Replacements in a minibinder against a putative acetyltransferase

The target, a putative acetyltransferase from Pseudomonadota: MNIRKAQAEDHQALLSIWEQSVRASHNFLSEQDIQSLLPVVRDQALSNLEVWVLCGEALEPIGFMGFDNNKLEALFISPSRFRQGGGKLMLKYARKLKGALQVDVNEQNPRAVAFYLSNGFVVTGRSPTDSQGLPFPLLHLHEISRHEQLTRTI

The starting binder, 70 residues long: MRRSFSFAAFTPPDFDDEGFAEAAERLGEMARDIYHHHHGRNREARELYESLRRLARVLLELAEEYRRRQ

The binder's N-terminal loop runs along target residues including Leu75, Phe82 and Ser131, while its two helices cover the target helix bearing Pro110, Ala114 and Leu117 and the strand bearing Val123 and Arg126. All structures and outcomes here come from prediction, and none from experiment. Replacements are always in the binder, and each mutant is built on and compared with the template, the best design so far.

1. Q: Binder Phe10 packs against target Ser25, His26, Phe82 and Ala112, among others, and bonds backbone to backbone with Leu75. Binder Phe20 touches target Ala114. Is Phe10Leu/Phe20Tyr predicted to bind better than the template, worse, or the same?

A: About the same, so the template stays. Leu10 packs on target Leu75 and Phe115, the backbone bond passes to binder Ala9, and Tyr20 keeps Ala114. The ring at 10 seems dispensable.

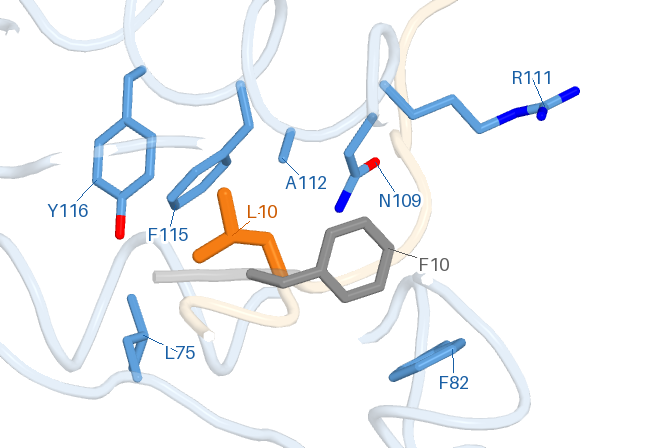
Phe10Leu near target Leu75, Phe82 and Phe115, with the old side chain gray, the new one orange and target residues blue. The close-ups each come from a single predicted structure, whose polar contacts are dashed; the text follows the consensus of the predictions, so the two can differ.

2. Q: Phe10 sits as before, and Leu55, in the binder's second helix, touches target Pro110. Is predicted binding better after Phe10Gly/Leu55Val, or not?

A: Better, yes, and this becomes the template. Gly10 keeps the backbone bond to target Leu75, while Val55 meets Glu107 and Val113 as well as Pro110. Smaller residues may seat more closely, though the credit cannot be divided.

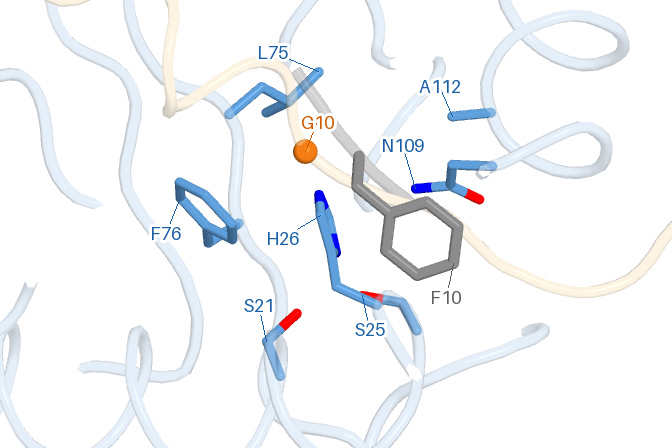
Phe10Gly near target Ser25, His26 and Leu75.

3. Q: Binder Arg2 grazes target Asn48, and Gly10 bonds to Leu75. Which tag fits the prediction for Arg2Tyr/Gly10Ser: better, worse or tie?

A: Roughly a tie, and neither is kept. Tyr2 only brushes target Gln44; Ser10 retains the bond and touches Phe76. A backbone bond plausibly suits either small residue.

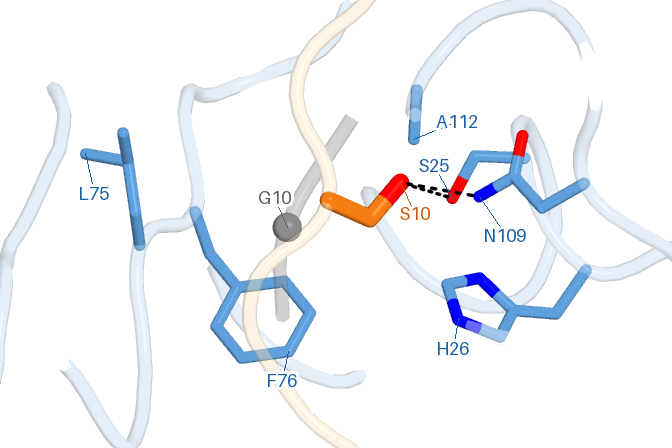
Gly10Ser near target Leu75 and Phe76.

4. Q: Binder Ser4 hydrogen-bonds to target Glu73, and Pro13 packs on Phe82. Is Ser4Asn/Pro13Val expected to bind better, worse or the same?

A: Much the same; the template stands. Asn4 loses the bond, Val13 shifts to target Arg111 and Ala112, and binder Asp14 gains a bond to the Gly86 backbone. Gains and losses may cancel.

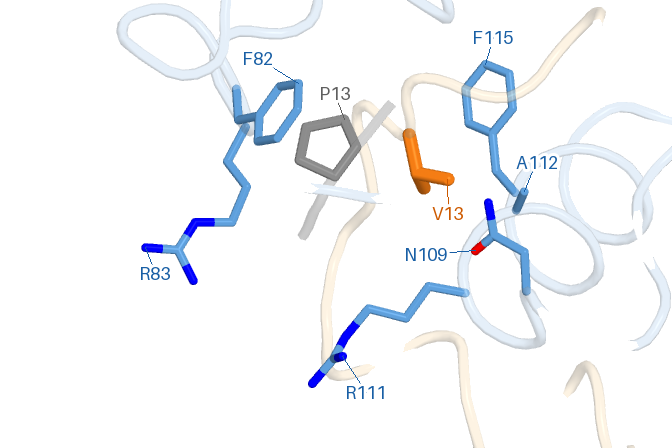
Pro13Val near target Phe82, Arg111 and Ala112.

5. Q: Binder Pro12 lightly contacts target Leu75 and Phe115. Binder Arg54 forms a salt bridge with Glu107 but lies near the like-charged Arg126. Does Pro12Val/Arg54Lys improve modelled binding?

A: No, it is essentially unchanged, and the mutant is dropped. Val12 packs on target Arg111, and Lys54 has no lasting contact. Losing an attraction along with a repulsion may cost little.

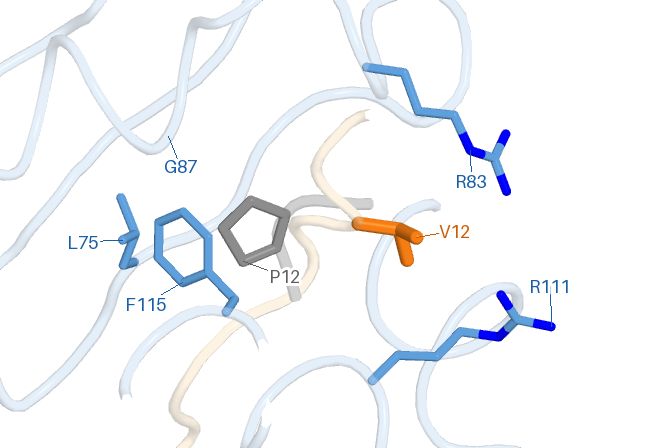
Pro12Val near target Leu75, Arg111 and Phe115.

6. Q: Binder Glu47 forms a salt bridge with target Arg126. Tag the predicted result of Glu47Trp: better, worse or tie?

A: Worse. Trp47 hardly reaches Arg126, and its neutral ring probably cannot make up for the lost charge pairing.

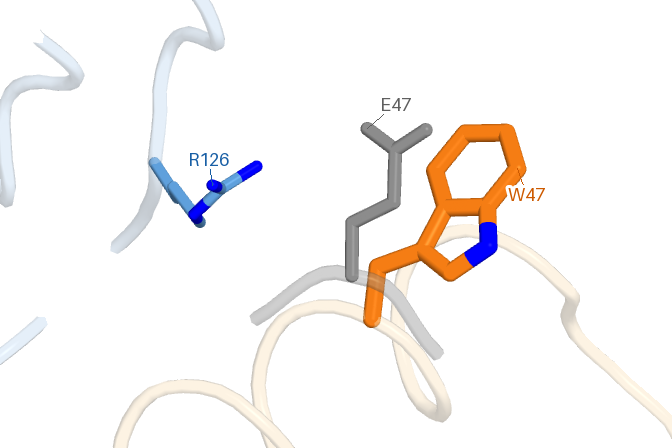
Glu47Trp beside target Arg126.

7. Q: Binder Phe5 packs on target Val40, Ala45, Leu49 and Glu73, Ala8 on Phe76, and Leu27 on Val113 and Leu117; Ala9 has only glancing contacts. Is Phe5Glu/Ala8Glu/Ala9Arg/Leu27Thr computed to bind better, worse or the same?

A: Far worse. The binder shifts: Glu5 moves to target Ser131, Thr27 scarcely meets Leu117, and Arg9 pairs with Asp130 while Glu8 sits near that same negative charge. Lost hydrophobic packing is a likely cause, but no replacement is isolated.

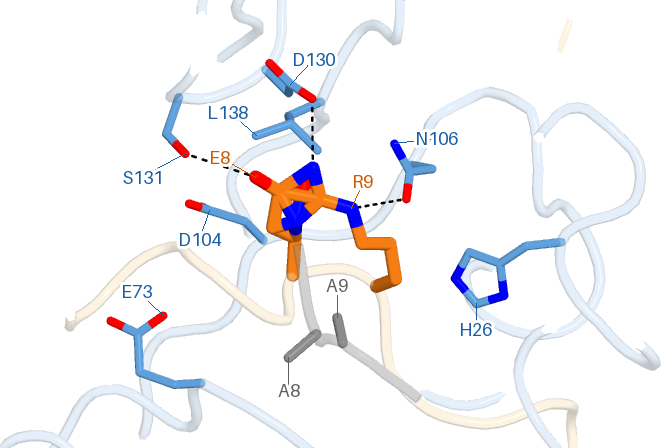
Ala9Arg and Ala8Glu near target Asn106, Asp130 and Ser131.

8. Q: Binder Ser4 and Ser51 hydrogen-bond to target Glu73 and Glu107, respectively. Binder Ala23 touches Ala114, and Leu59 touches Pro110 and Ala114. Is binding expected to be better after Ser4Gly/Ala23Ile/Ser51Arg/Leu59Lys?

A: No, it is far worse. The complex has no reliable placement, so new contacts cannot be read. Crowding or charge against the target's nonpolar helix face may contribute.

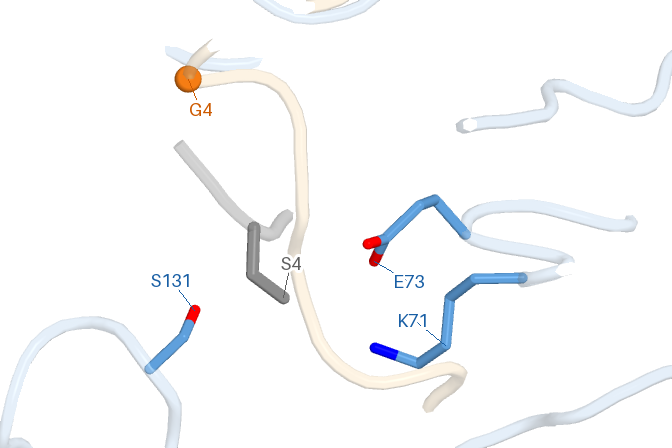
Ser4Gly near target Lys71, Glu73 and Ser131, with the mutant laid onto the earlier pose.

9. Q: Binder Arg3 skims target Gln44 and Gln132, and Ser6 hydrogen-bonds to Glu73 and Asp104. Leu27 and Leu59 rest on the target helix. Is the prediction for Arg3Asp/Ser6Thr/Leu27Tyr/Leu59Ile better, worse or a tie?

A: Worse by a wide margin, with no trustworthy pose. Reshaping both leucines may spoil the fit, but the loop replacements could also be responsible.

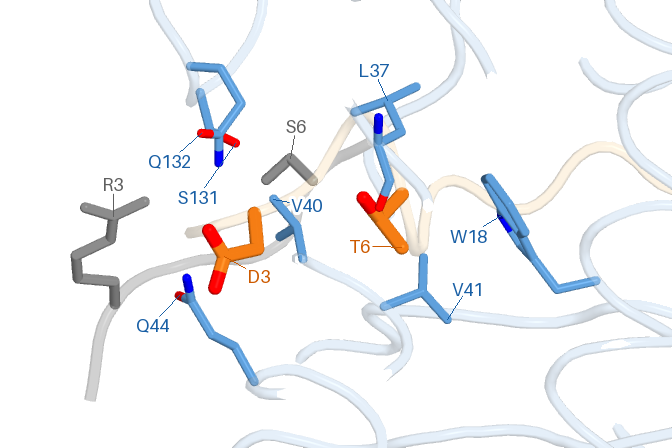
Ser6Thr and Arg3Asp near target Gln44, Ser131 and Gln132, with the mutant laid onto the earlier pose.

10. Q: Binder Arg3 makes only slight contact with target Gln44 and Gln132. Is Arg3Leu predicted to bind better, worse or the same?

A: About the same, so Arg3 remains. Leu3 packs on target Val40, Gln44 and Ala45, but binder Ser4 loses Glu73 and Phe5 loses Leu49, perhaps offsetting the gain.

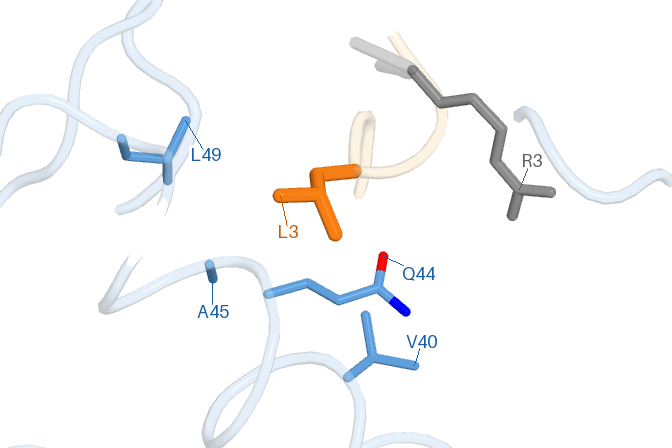
Arg3Leu near target Val40, Gln44 and Ala45, with the old binder laid onto the new pose.

11. Q: Binder Phe7 packs on target Leu37, and Leu59 on Pro110 and Ala114. Is computed binding better after Phe7Gln/Leu59Lys, or not?

A: It is much worse, and the binder's position is uncertain. Both replacements put polar groups at nonpolar contacts. Leu59Lys also appears in mutant 8, which makes it suspect without proving it responsible.

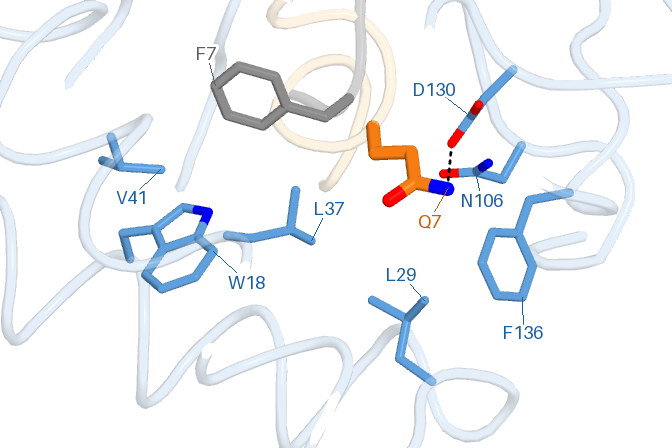
Phe7Gln near target Trp18, Leu37 and Val41.

12. Q: Binder Ala8 touches target Phe76, Phe15 touches Ala114 and Ser118, Glu47 pairs with Arg126, and Leu59 meets Pro110 and Ala114. How should the prediction for Ala8Gly/Phe15Leu/Glu47Trp/Leu59Met be tagged: better, worse or tie?

A: Far worse. Gly8 barely reaches the target, Trp47 has no stable contact, Leu15 trades Ser118 for Phe115, and Met59 trades Pro110 for Val113. Binder Leu27 and Val55 both lose Val113. Glu47Trp is unfavorable alone, and disturbed helix packing may add to the cost.

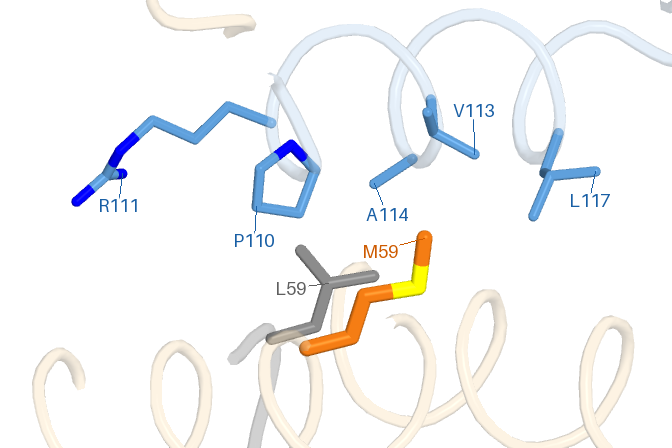
Leu59Met near target Pro110, Val113 and Ala114.

13. Q: Leu27, in the binder's first helix, packs on target Val113 and Leu117. Is Leu27Ile modelled to bind better, worse or the same?

A: Far worse. Ile27 keeps target Leu117 but loses Val113, and binder Phe20 loses Ala114. Isoleucine is as large as leucine but branches nearer the backbone, so shape probably matters here.

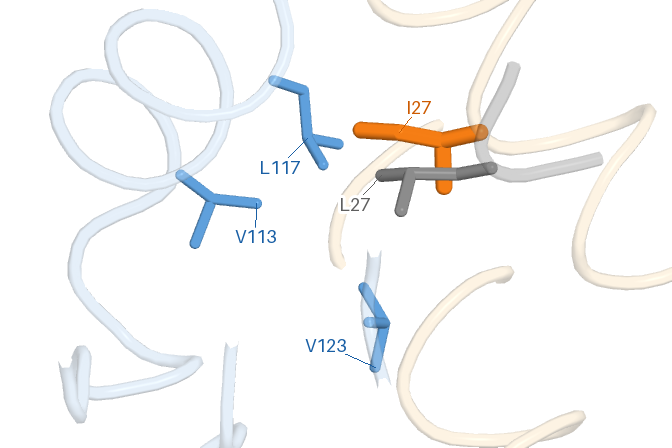
Leu27Ile near target Val113, Leu117 and Val123.

14. Q: Binder Pro12 still only grazes target Leu75 and Phe115. Is predicted binding better after Pro12Gln?

A: Yes, and this is the new template. Gln12 hydrogen-bonds to target Ser25 and Asn109, packs on His26, Phe76 and Phe82, and makes backbone bonds with Leu75 and Ile77. Removing proline frees a backbone NH, but valine does that too and brings no gain in mutant 5, so glutamine's long polar side chain likely matters.

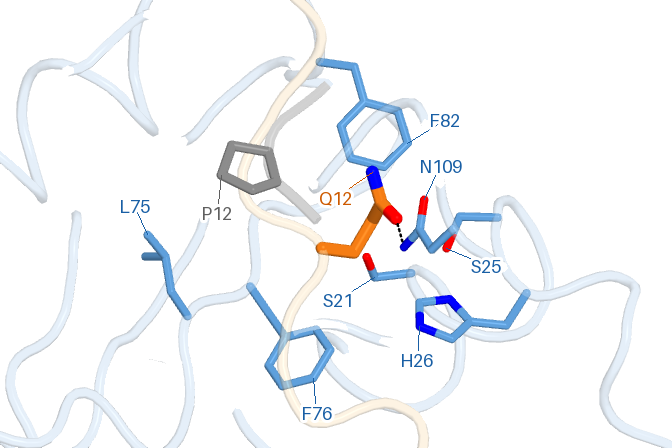
Pro12Gln near target Ser25, Leu75 and Asn109, with the old binder laid onto the new pose.

15. Q: Binder Phe7 now packs on target Leu37, Val40 and Val41, and Asp17 forms a salt bridge with Arg83. Is Phe7Arg/Asp17Ser expected to be better, worse or a tie?

A: Worse. The pose moves, Arg7 pairs with target Glu73 close to the like-charged Lys71, and Ser17 holds no contact. The new salt bridge apparently cannot repay the lost packing and charge pair.

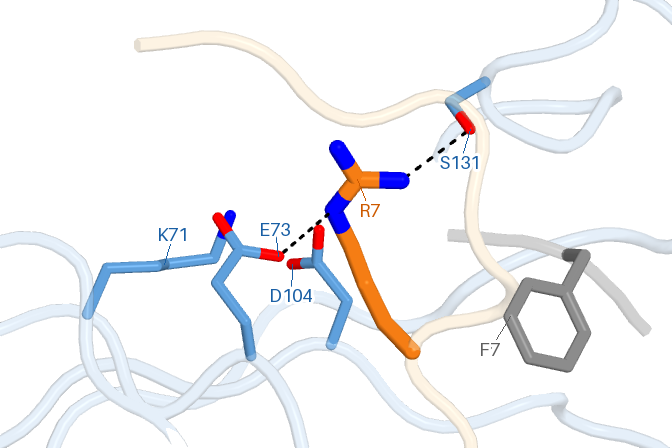
Phe7Arg near target Lys71, Glu73 and Asp104, with the old binder laid onto the new pose.

16. Q: Binder Thr11 hydrogen-bonds to target Tyr116 and the Leu75 backbone and touches Val105. Binder Gly19 brushes Ser118, while Asp33 and His37 have no steady contacts. Is Thr11His/Gly19Thr/Asp33Glu/His37Arg predicted to bind better, worse or the same?

A: Better, and all four pass into the template. His11 bonds to target Tyr116 and the backbones of Leu72, Glu73 and Asp104, and packs among Ala74, Val103 and Val105. Thr19 rests on Ser118; Glu33 and Arg37 stay off the interface. A polar ring filling this pocket is the likeliest explanation, though it is not tested alone.

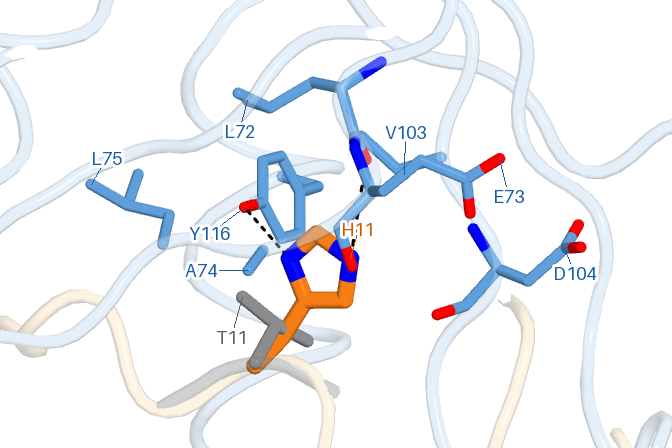
Thr11His near target Leu72, Glu73, Asp104 and Tyr116.

17. Q: Binder Leu27 still lies against target Val113 and Leu117. Is computed binding better after Leu27Phe, or not?

A: No, it is far worse. Phe27 keeps both and adds target Val123 and Leu139, but binder Met30 loses Val122, Leu52 loses Leu139, and Glu47 loses its salt bridge. The larger ring may displace its neighbors.

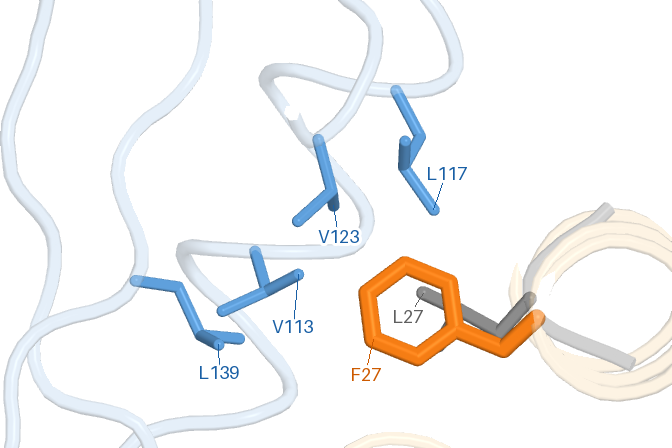
Leu27Phe near target Val113, Leu117, Val123 and Leu139.

The best design is mutant 16, which carries Phe10Gly/Thr11His/Pro12Gln/Gly19Thr/Asp33Glu/His37Arg/Leu55Val. It is predicted to bind far better than the start, with a confidently modelled interface.

Its sequence: MRRSFSFAAGHQPDFDDETFAEAAERLGEMAREIYHRHHGRNREARELYESLRRVARVLLELAEEYRRRQ

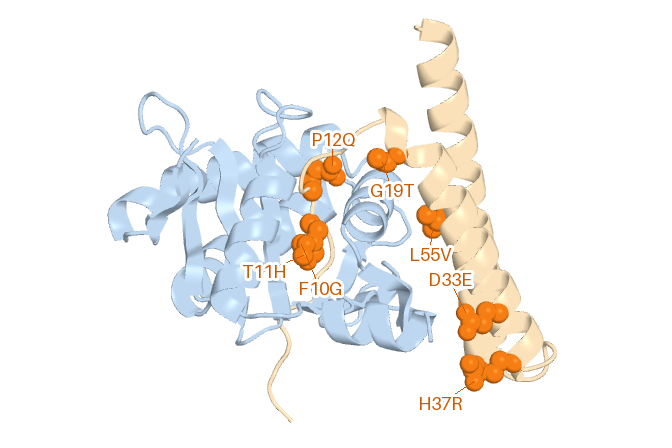
The final complex, with the target pale blue, the binder pale orange and side chains that differ from the start as orange spheres.

For this target, the predictions favor a binder loop that pairs backbone to backbone with target Leu75 and Ile77. They favor a small residue at binder position 10, glutamine at 12 reaching target Ser25 and Asn109, and probably histidine at 11 beside target Tyr116. Phenylalanines at 5 and 7 appear to suit the nonpolar patch from target Leu37 to Leu49, though they are only replaced in combinations.

On the binder's helices, the predictions favor Leu27, Val55 and Leu59 against the target face formed by Pro110, Val113, Ala114 and Leu117, with Glu47 opposite target Arg126. Leu27 is especially sensitive, since even isoleucine or phenylalanine is costly, and every mutant that alters Leu59 also fares far worse. They argue against putting charge on these nonpolar patches, giving up the Glu47 salt bridge, or adding bulk that gains contacts at its neighbors' expense.